Student: The target is an archaeal ArnR1-like winged helix-turn-helix domain-containing protein, with this sequence: MSKTELNEDQRSILKALYKLAEPSGCKAIGEASQLSWRSVMGKMRGLSSQGLVEKPEKGKYIISEKGKEEIS

The starting nanobody, numbered sequentially along its chain, is: QVQLQESGGGLVQAGGSLRLSCAASGRLFSYLNMGWFRQAPGKEREFVAAIRSSGGSTNYADSVKGRFTISRDNAKNTVYLQMNSLKPEDTAVYYCAASYIDDFYSPKAYWGQGTQVTVSS

The predicted pose of the binder on its target:
Amino acid sequence: MSKTELNEDQRSILKALYKLAEPSGCKAIGEASQLSWRSVMGKMRGLSSQGLVEKPEKGKYIISEKGKEEIS
Amino acid sequence: QVQLQESGGGLVQAGGSLRLSCAASGRLFSYLNMGWFRQAPGKEREFVAAIRSSGGSTNYADSVKGRFTISRDNAKNTVYLQMNSLKPEDTAVYYCAASYIDDFYSPKAYWGQGTQVTVSS
């Protein structure tokens, strides 16, 4: 099983979600990952389509099991 | 906020069985990793069992493997601990725990108030 190839911004977003440890919006993720909230928002569709994040409610994200594997 | 309430504790003879339940509040139960911990008097809280939100995979402390079974019912927002072949050393307060990130020691983890299980010889 090969790891998904991710750039540093994507990895930072996943690490931020793990640290936040609760459903979080793009502003909180941006603060925790040191990225603008717009950059975070722009990456979420790609991360979600790869199964690395889940969206349990509008505007809120959590890291998936696959996402945790990518940053372990 | 997630609130957790354990039930089903009580007094049981060694060799007996007991089933614990933990009801969780909120609409996001299916995203929570759920676990059971226990604490005997004068001892540190120890891990008993966990069940993941995705896939429902389970993990057990060595001391309870083969005797205890964790399960969940997402429609009822409830996690269960079936405890068989109980021993006096299983006597403890049992706590339900919940976390979105598979780390029950995170400050963002949620805990219930506990339910007493007493196993007499």

Tutor: All the structures and outcomes here come from a structural model, so they are plausible predictions that remain untested.

Student: The first round makes two edits to the binder, L28G in CDR1 and I101S in CDR3. L28 rests on the target's P56, and I101 on its Y18 and A21. What happens?

Tutor: The pair is predicted to bind worse, and the model cannot place the binder reliably. Both edits remove hydrophobic bulk, but either could be responsible. The starting design remains the template, the best so far and the base for the next edit.

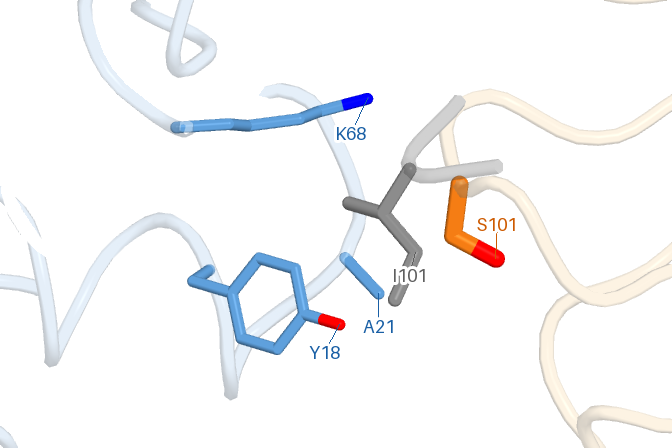
I101S near the target's Y18, A21 and K68, with the old side chain gray, the new one orange and target residues blue. In every panel, a dashed line is a polar contact in that particular model; only those that persist from model to model count as bonds in the text.

Student: What about I101R alone, at that same spot against the target's Y18 and A21?

Tutor: It comes out behind in the prediction. Arginine still reaches both residues, and an unfavorable approach between the binder's D102 and the target's E65 even disappears. A long, charged side chain probably suits this nonpolar patch less well than compact isoleucine.

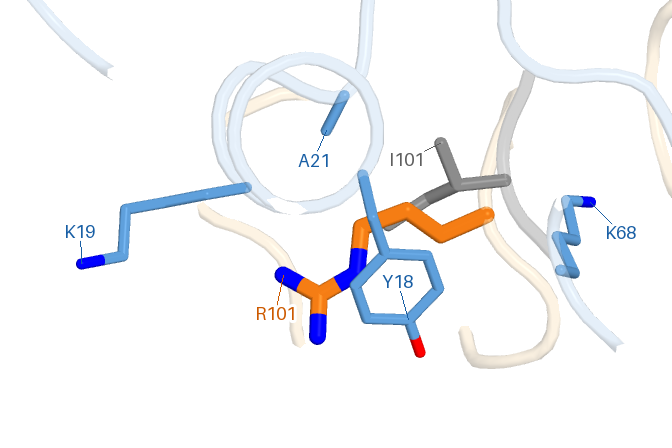
I101R beside the target's Y18, K19, A21 and K68.

Student: The binder's Y100, in CDR3, lies against E22 and P23 in a target loop. How does Y100K fare?

Tutor: Predicted binding is far worse, with no dependable pose. Lysine might seem a good partner for glutamate, but it lacks the flat ring that probably fits against the proline.

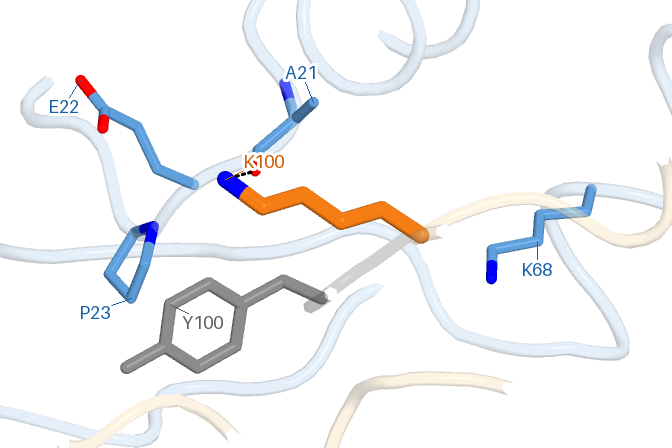
Y100K with the target's A21, E22, P23 and K68.

Student: I101L swaps the residue touching the target's Y18 and A21 for its isomer. Where does that land?

Tutor: Behind the template in the prediction, and the pose is uncertain. Leucine is similarly hydrophobic but branches farther from the backbone, which suggests that shape matters here.

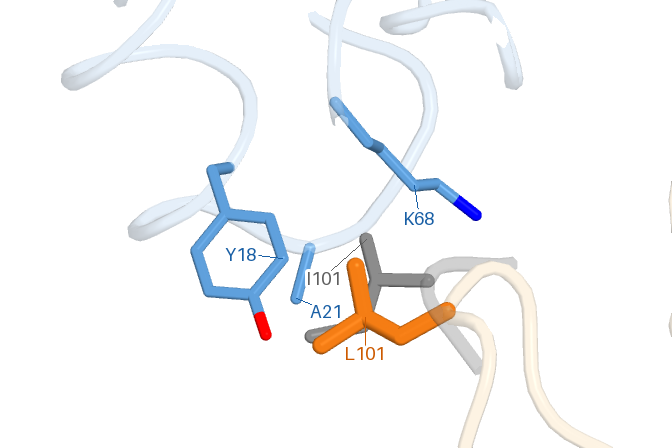
I101L near the target's Y18, A21 and K68.

Student: In CDR1, Y31 covers the target's E54 and P56, in a loop, and I62, on a strand. What does Y31R do?

Tutor: It is predicted to bind worse, and no clear pose emerges. Arginine could in principle pair with E54, but the proline and isoleucine likely prefer a broad aromatic face.

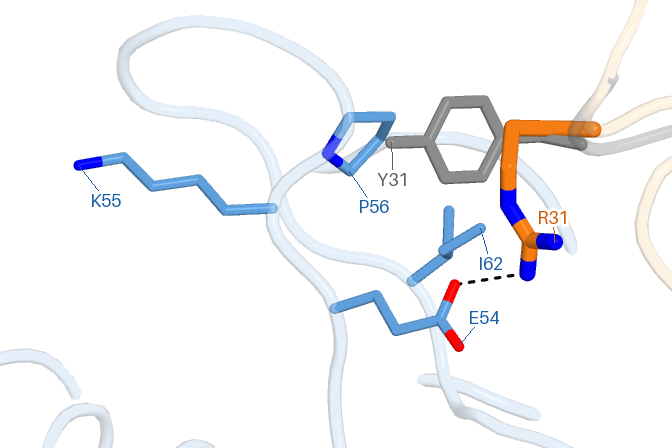
Y31R with the target's E54, K55, P56 and I62.

Student: And L28I, where the binder's leucine meets the target's P56?

Tutor: That one comes out behind in the prediction. Isoleucine still lies against P56, so the contacts don't explain the drop.

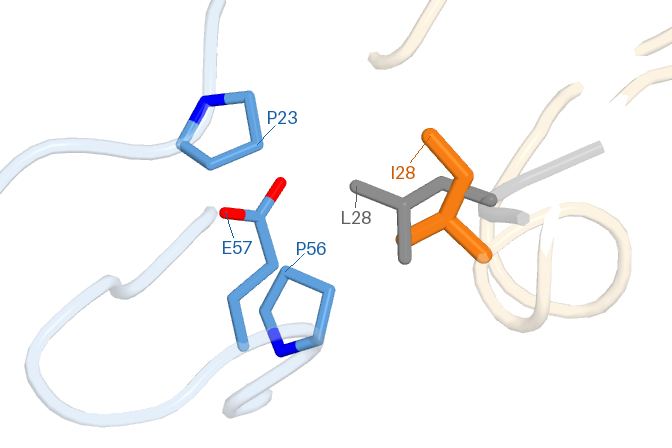
L28I beside the target's P23, P56 and E57.

Student: The next round combines S54N, in CDR2, with I101L. The binder's S54 only grazes the target's E65, while I101 sits on Y18 and A21.

Tutor: Together they are predicted to bind worse, and the binder's placement is unclear. I101L was already unfavorable alone, so this says little about asparagine, except that it offers no rescue.

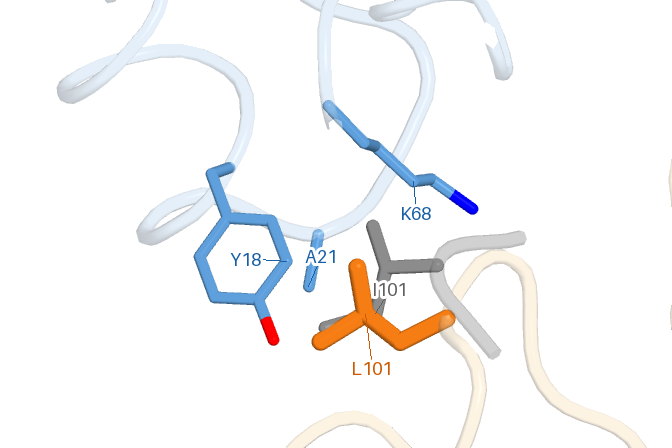
I101L with the target's Y18, A21 and K68.

Student: How about L28H with Y100V? That changes the residue on the target's P56 and the one on its E22 and P23.

Tutor: This design falls far behind in the prediction and has no trustworthy pose. Losing the tyrosine ring is a plausible cause, given Y100K, though the histidine may contribute.

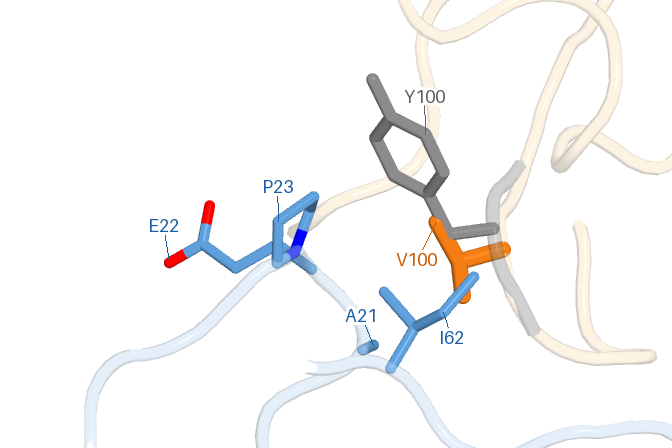
Y100V near the target's A21, E22, P23 and I62.

Student: Y100G removes the side chain that lies on the target's E22 and P23. What follows?

Tutor: Far worse predicted binding, again without a settled pose. Glycine leaves nothing to cover that surface and may loosen CDR3. With the lysine result, it points to the tyrosine as an anchor.

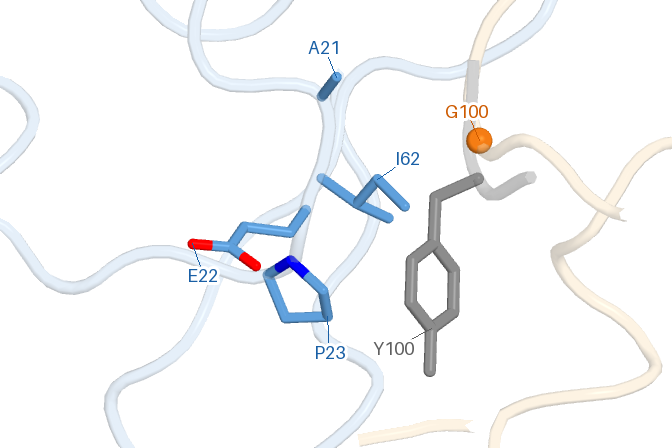
Y100G near the target's A21, E22, P23 and I62.

Student: Next come N33Q in CDR1 and D103N in CDR3. N33 brushes the target's E65 and K68, and D103 brushes its Y18, all helix residues.

Tutor: The pair is predicted to bind better, and both edits enter the template. Q33 only skims K68, and N103 only skims Y18. The gains appear elsewhere in the binder: Y100 now reaches the target's A21, while D102 lies against Y18, hydrogen-bonds to it and no longer crowds the like-charged E65. CDR3 may be settling more comfortably, but neither edit can be credited separately.

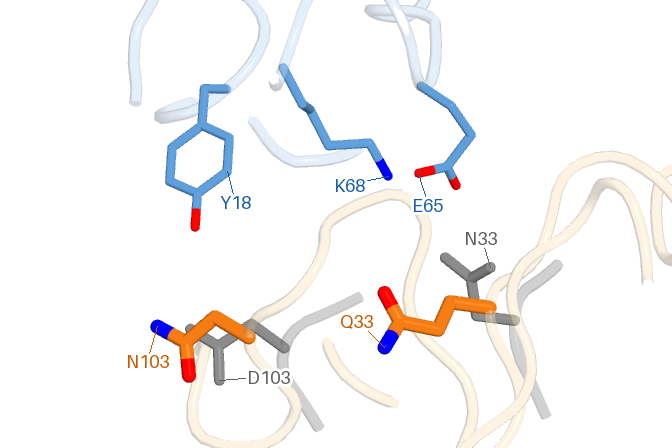
N33Q and D103N with the target's Y18, E65 and K68.

Student: On this template, L28 touches the target's P56 and E57, and I101 still touches Y18 and A21. What do L28R and I101F do together?

Tutor: They come out far behind in the prediction, and the model finds no convincing pose. Phenylalanine may be too bulky for the isoleucine's place, though the arginine's share is unknown.

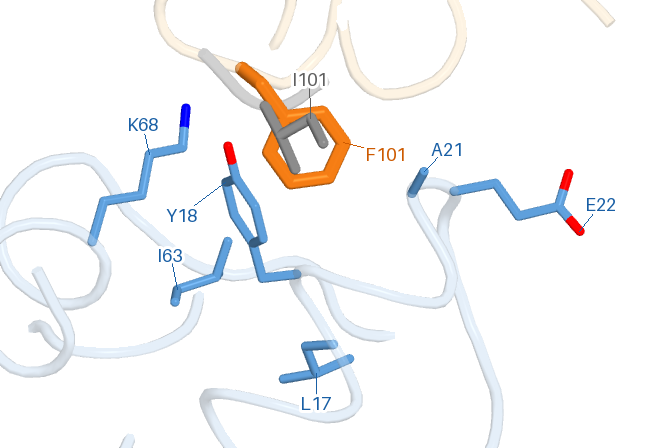
I101F among the target's L17, Y18, A21, E22, I63 and K68.

Student: What about D102P, replacing the aspartate that rests on the target's Y18 and hydrogen-bonds to it?

Tutor: It is predicted to bind worse. Proline touches Y18 and also the target's K68, but the hydrogen bond is gone. That bond probably matters more than the added packing, and proline may also strain the loop.

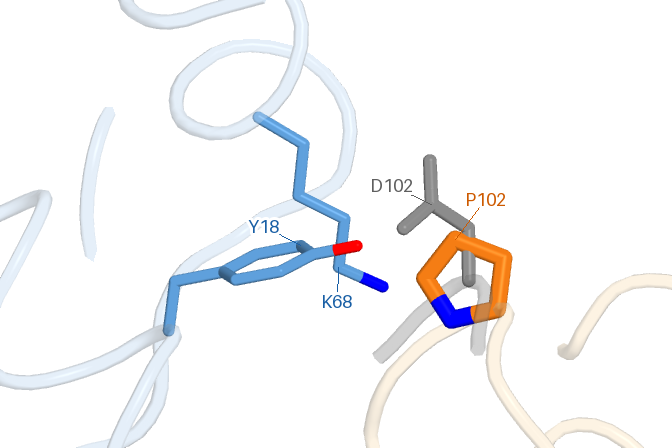
D102P beside the target's Y18 and K68.

Student: Now I101S is tried alone, at the contact with the target's Y18 and A21.

Tutor: The prediction puts it far behind, with the pose in doubt. Serine is presumably too small and polar to cover that patch, and this time no second edit clouds the result.

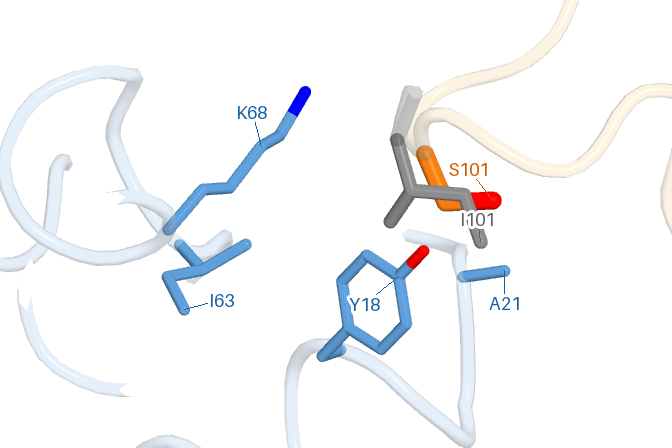
I101S with the target's Y18, A21, I63 and K68.

Student: And L28G alone, taking away the side chain on the target's P56 and E57?

Tutor: It comes out about level in the prediction, so the template keeps leucine. Glycine makes no lasting contact, and the binder's Y100 trades the target's A21 for I62. The leucine's packing seems dispensable here, which hints that I101S drove the first round's loss, although the template differed then.

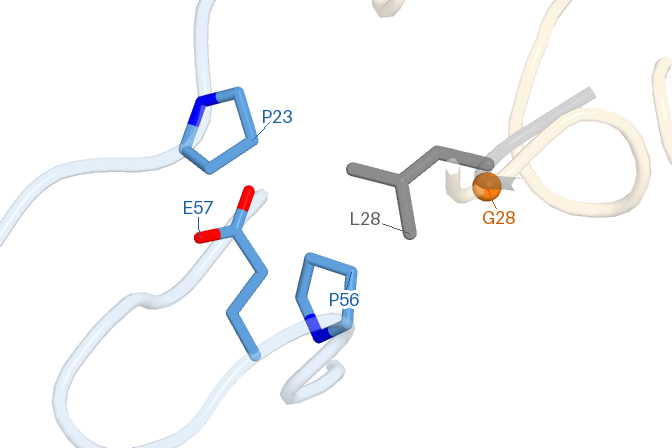
L28G near the target's P23, P56 and E57.

Student: S106, in CDR3, makes only glancing contact with the target's A21. What does S106N give?

Tutor: A design predicted to bind far better, which becomes the template. Asparagine sits properly against A21, and the binder's Y100 adds a contact with the target's I62. The slightly longer side chain probably fills a gap and helps seat CDR3.

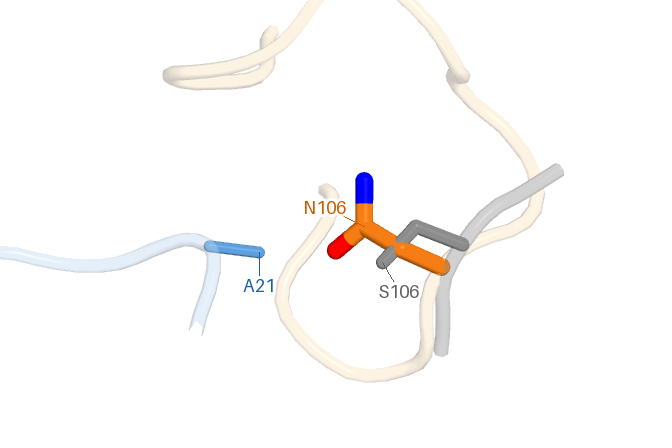
S106N beside the target's A21.

Student: The following round pairs Y31M with I101V. Y31 spans the target's E54, P56 and I62, and I101 meets Y18 and A21.

Tutor: Predicted binding is far worse. Methionine keeps P56 and I62 but misses E54, and the binder's L28 loses the target's E57. Valine retains both partners with a smaller side chain. Thinner packing at either site could explain the result.

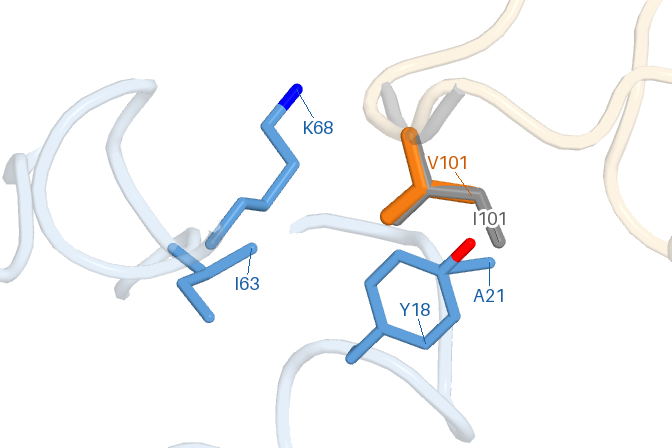
I101V with the target's Y18, A21, I63 and K68.

Student: With N106 in place, how does I101S do at the target's Y18 and A21?

Tutor: It ends up far behind in the prediction. Serine touches Y18 but not A21, and the binder's Y100 loses the target's I62. This suggests that isoleucine both covers its own patch and steadies its neighbor.

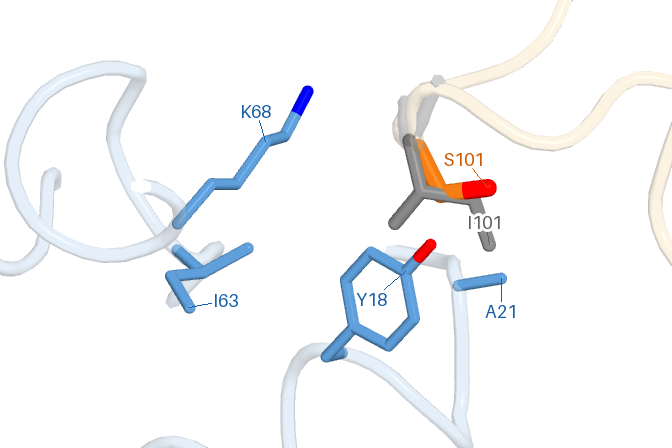
I101S near the target's Y18, A21, I63 and K68.

Student: What of N103K with N106F? In the template, N103 skims the target's Y18 and N106 rests on its A21.

Tutor: They are predicted to bind far worse. The binder adopts a different pose, in which neither new residue keeps a stable contact. The added charge, the bulky ring or both may be incompatible with the earlier fit.

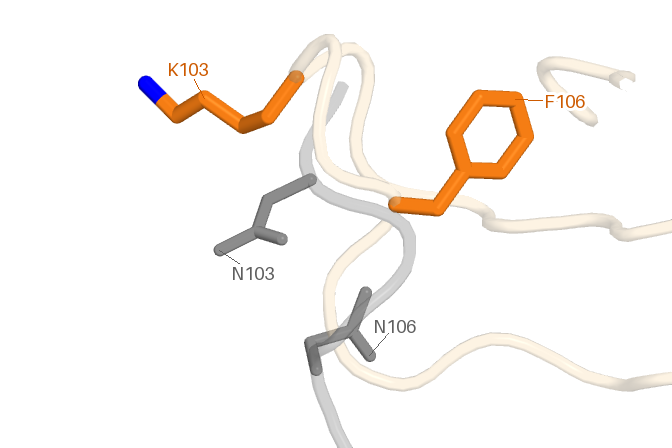
N106F and N103K, with the old binder laid onto the new pose and no target residue close enough to draw.

Student: The binder's S54, in CDR2, has no persistent contact with the target in this template. What happens with S54H?

Tutor: It comes out ahead in the prediction and is kept. Histidine hydrogen-bonds to the target's E54, and the binder's neighboring S53 gains a hydrogen bond to the target's E65. Histidine likely spans a distance that serine cannot, helping CDR2 engage both acidic residues.

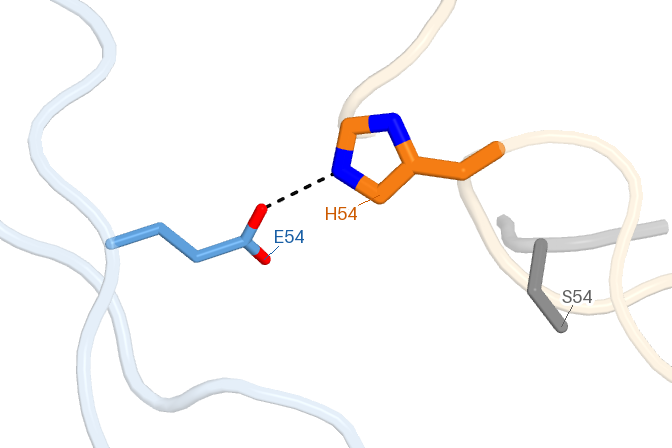
The binder's S54H beside the target's E54.

Student: Which design is best overall?

Tutor: The one carrying N33Q, S54H, D103N and S106N. It is predicted to bind far better than the start, and the model is confident about its interface. Its sequence is: QVQLQESGGGLVQAGGSLRLSCAASGRLFSYLQMGWFRQAPGKEREFVAAIRSHGGSTNYADSVKGRFTISRDNAKNTVYLQMNSLKPEDTAVYYCAASYIDNFYNPKAYWGQGTQVTVSS

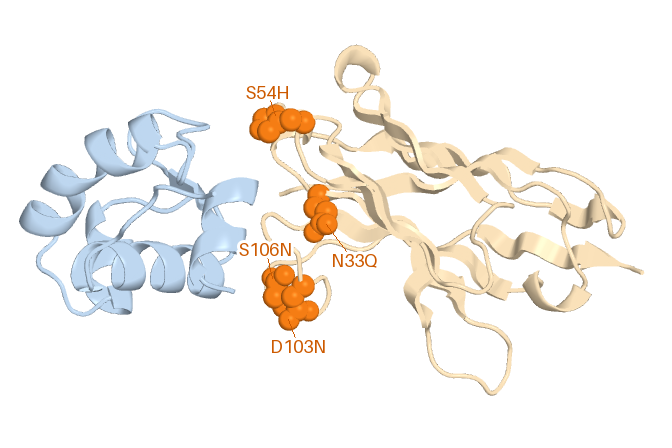
The whole final complex, with the target pale blue, the binder pale orange and side chains that differ from the start as orange spheres.

Student: So what does this target want from a binder?

Tutor: The predictions favor a closely fitted hydrophobic center in CDR3. The binder's Y100 spreads over the target's A21, E22, P23 and I62 and makes a backbone hydrogen bond with K68. Beside it, I101 fits the target's Y18 and A21, and every design that replaces it falls behind. In CDR1, tyrosine is favored at 31, across the target's E54, P56 and I62. The binder's L28 seems less essential, though no substitute improves on it.

Around that center, the predictions favor well-placed polar groups. The binder's D102 hydrogen-bonds to the target's Y18, its H54 to E54, and its S53 to E65. Asparagine is preferred to serine at binder position 106, and Q33 and N103 are supported as a pair. The binder's R27, R52 and K108 form modelled salt bridges with the target's E57, E65 and E22 respectively, though no round tests them.

The predictions argue against shrinking or reshaping the binder's Y100 and I101, giving up the hydrogen bond at 102, or combining lysine at 103 with phenylalanine at 106. They also disfavor positive charges at 31, 100 and 101, even where a target glutamate lies nearby.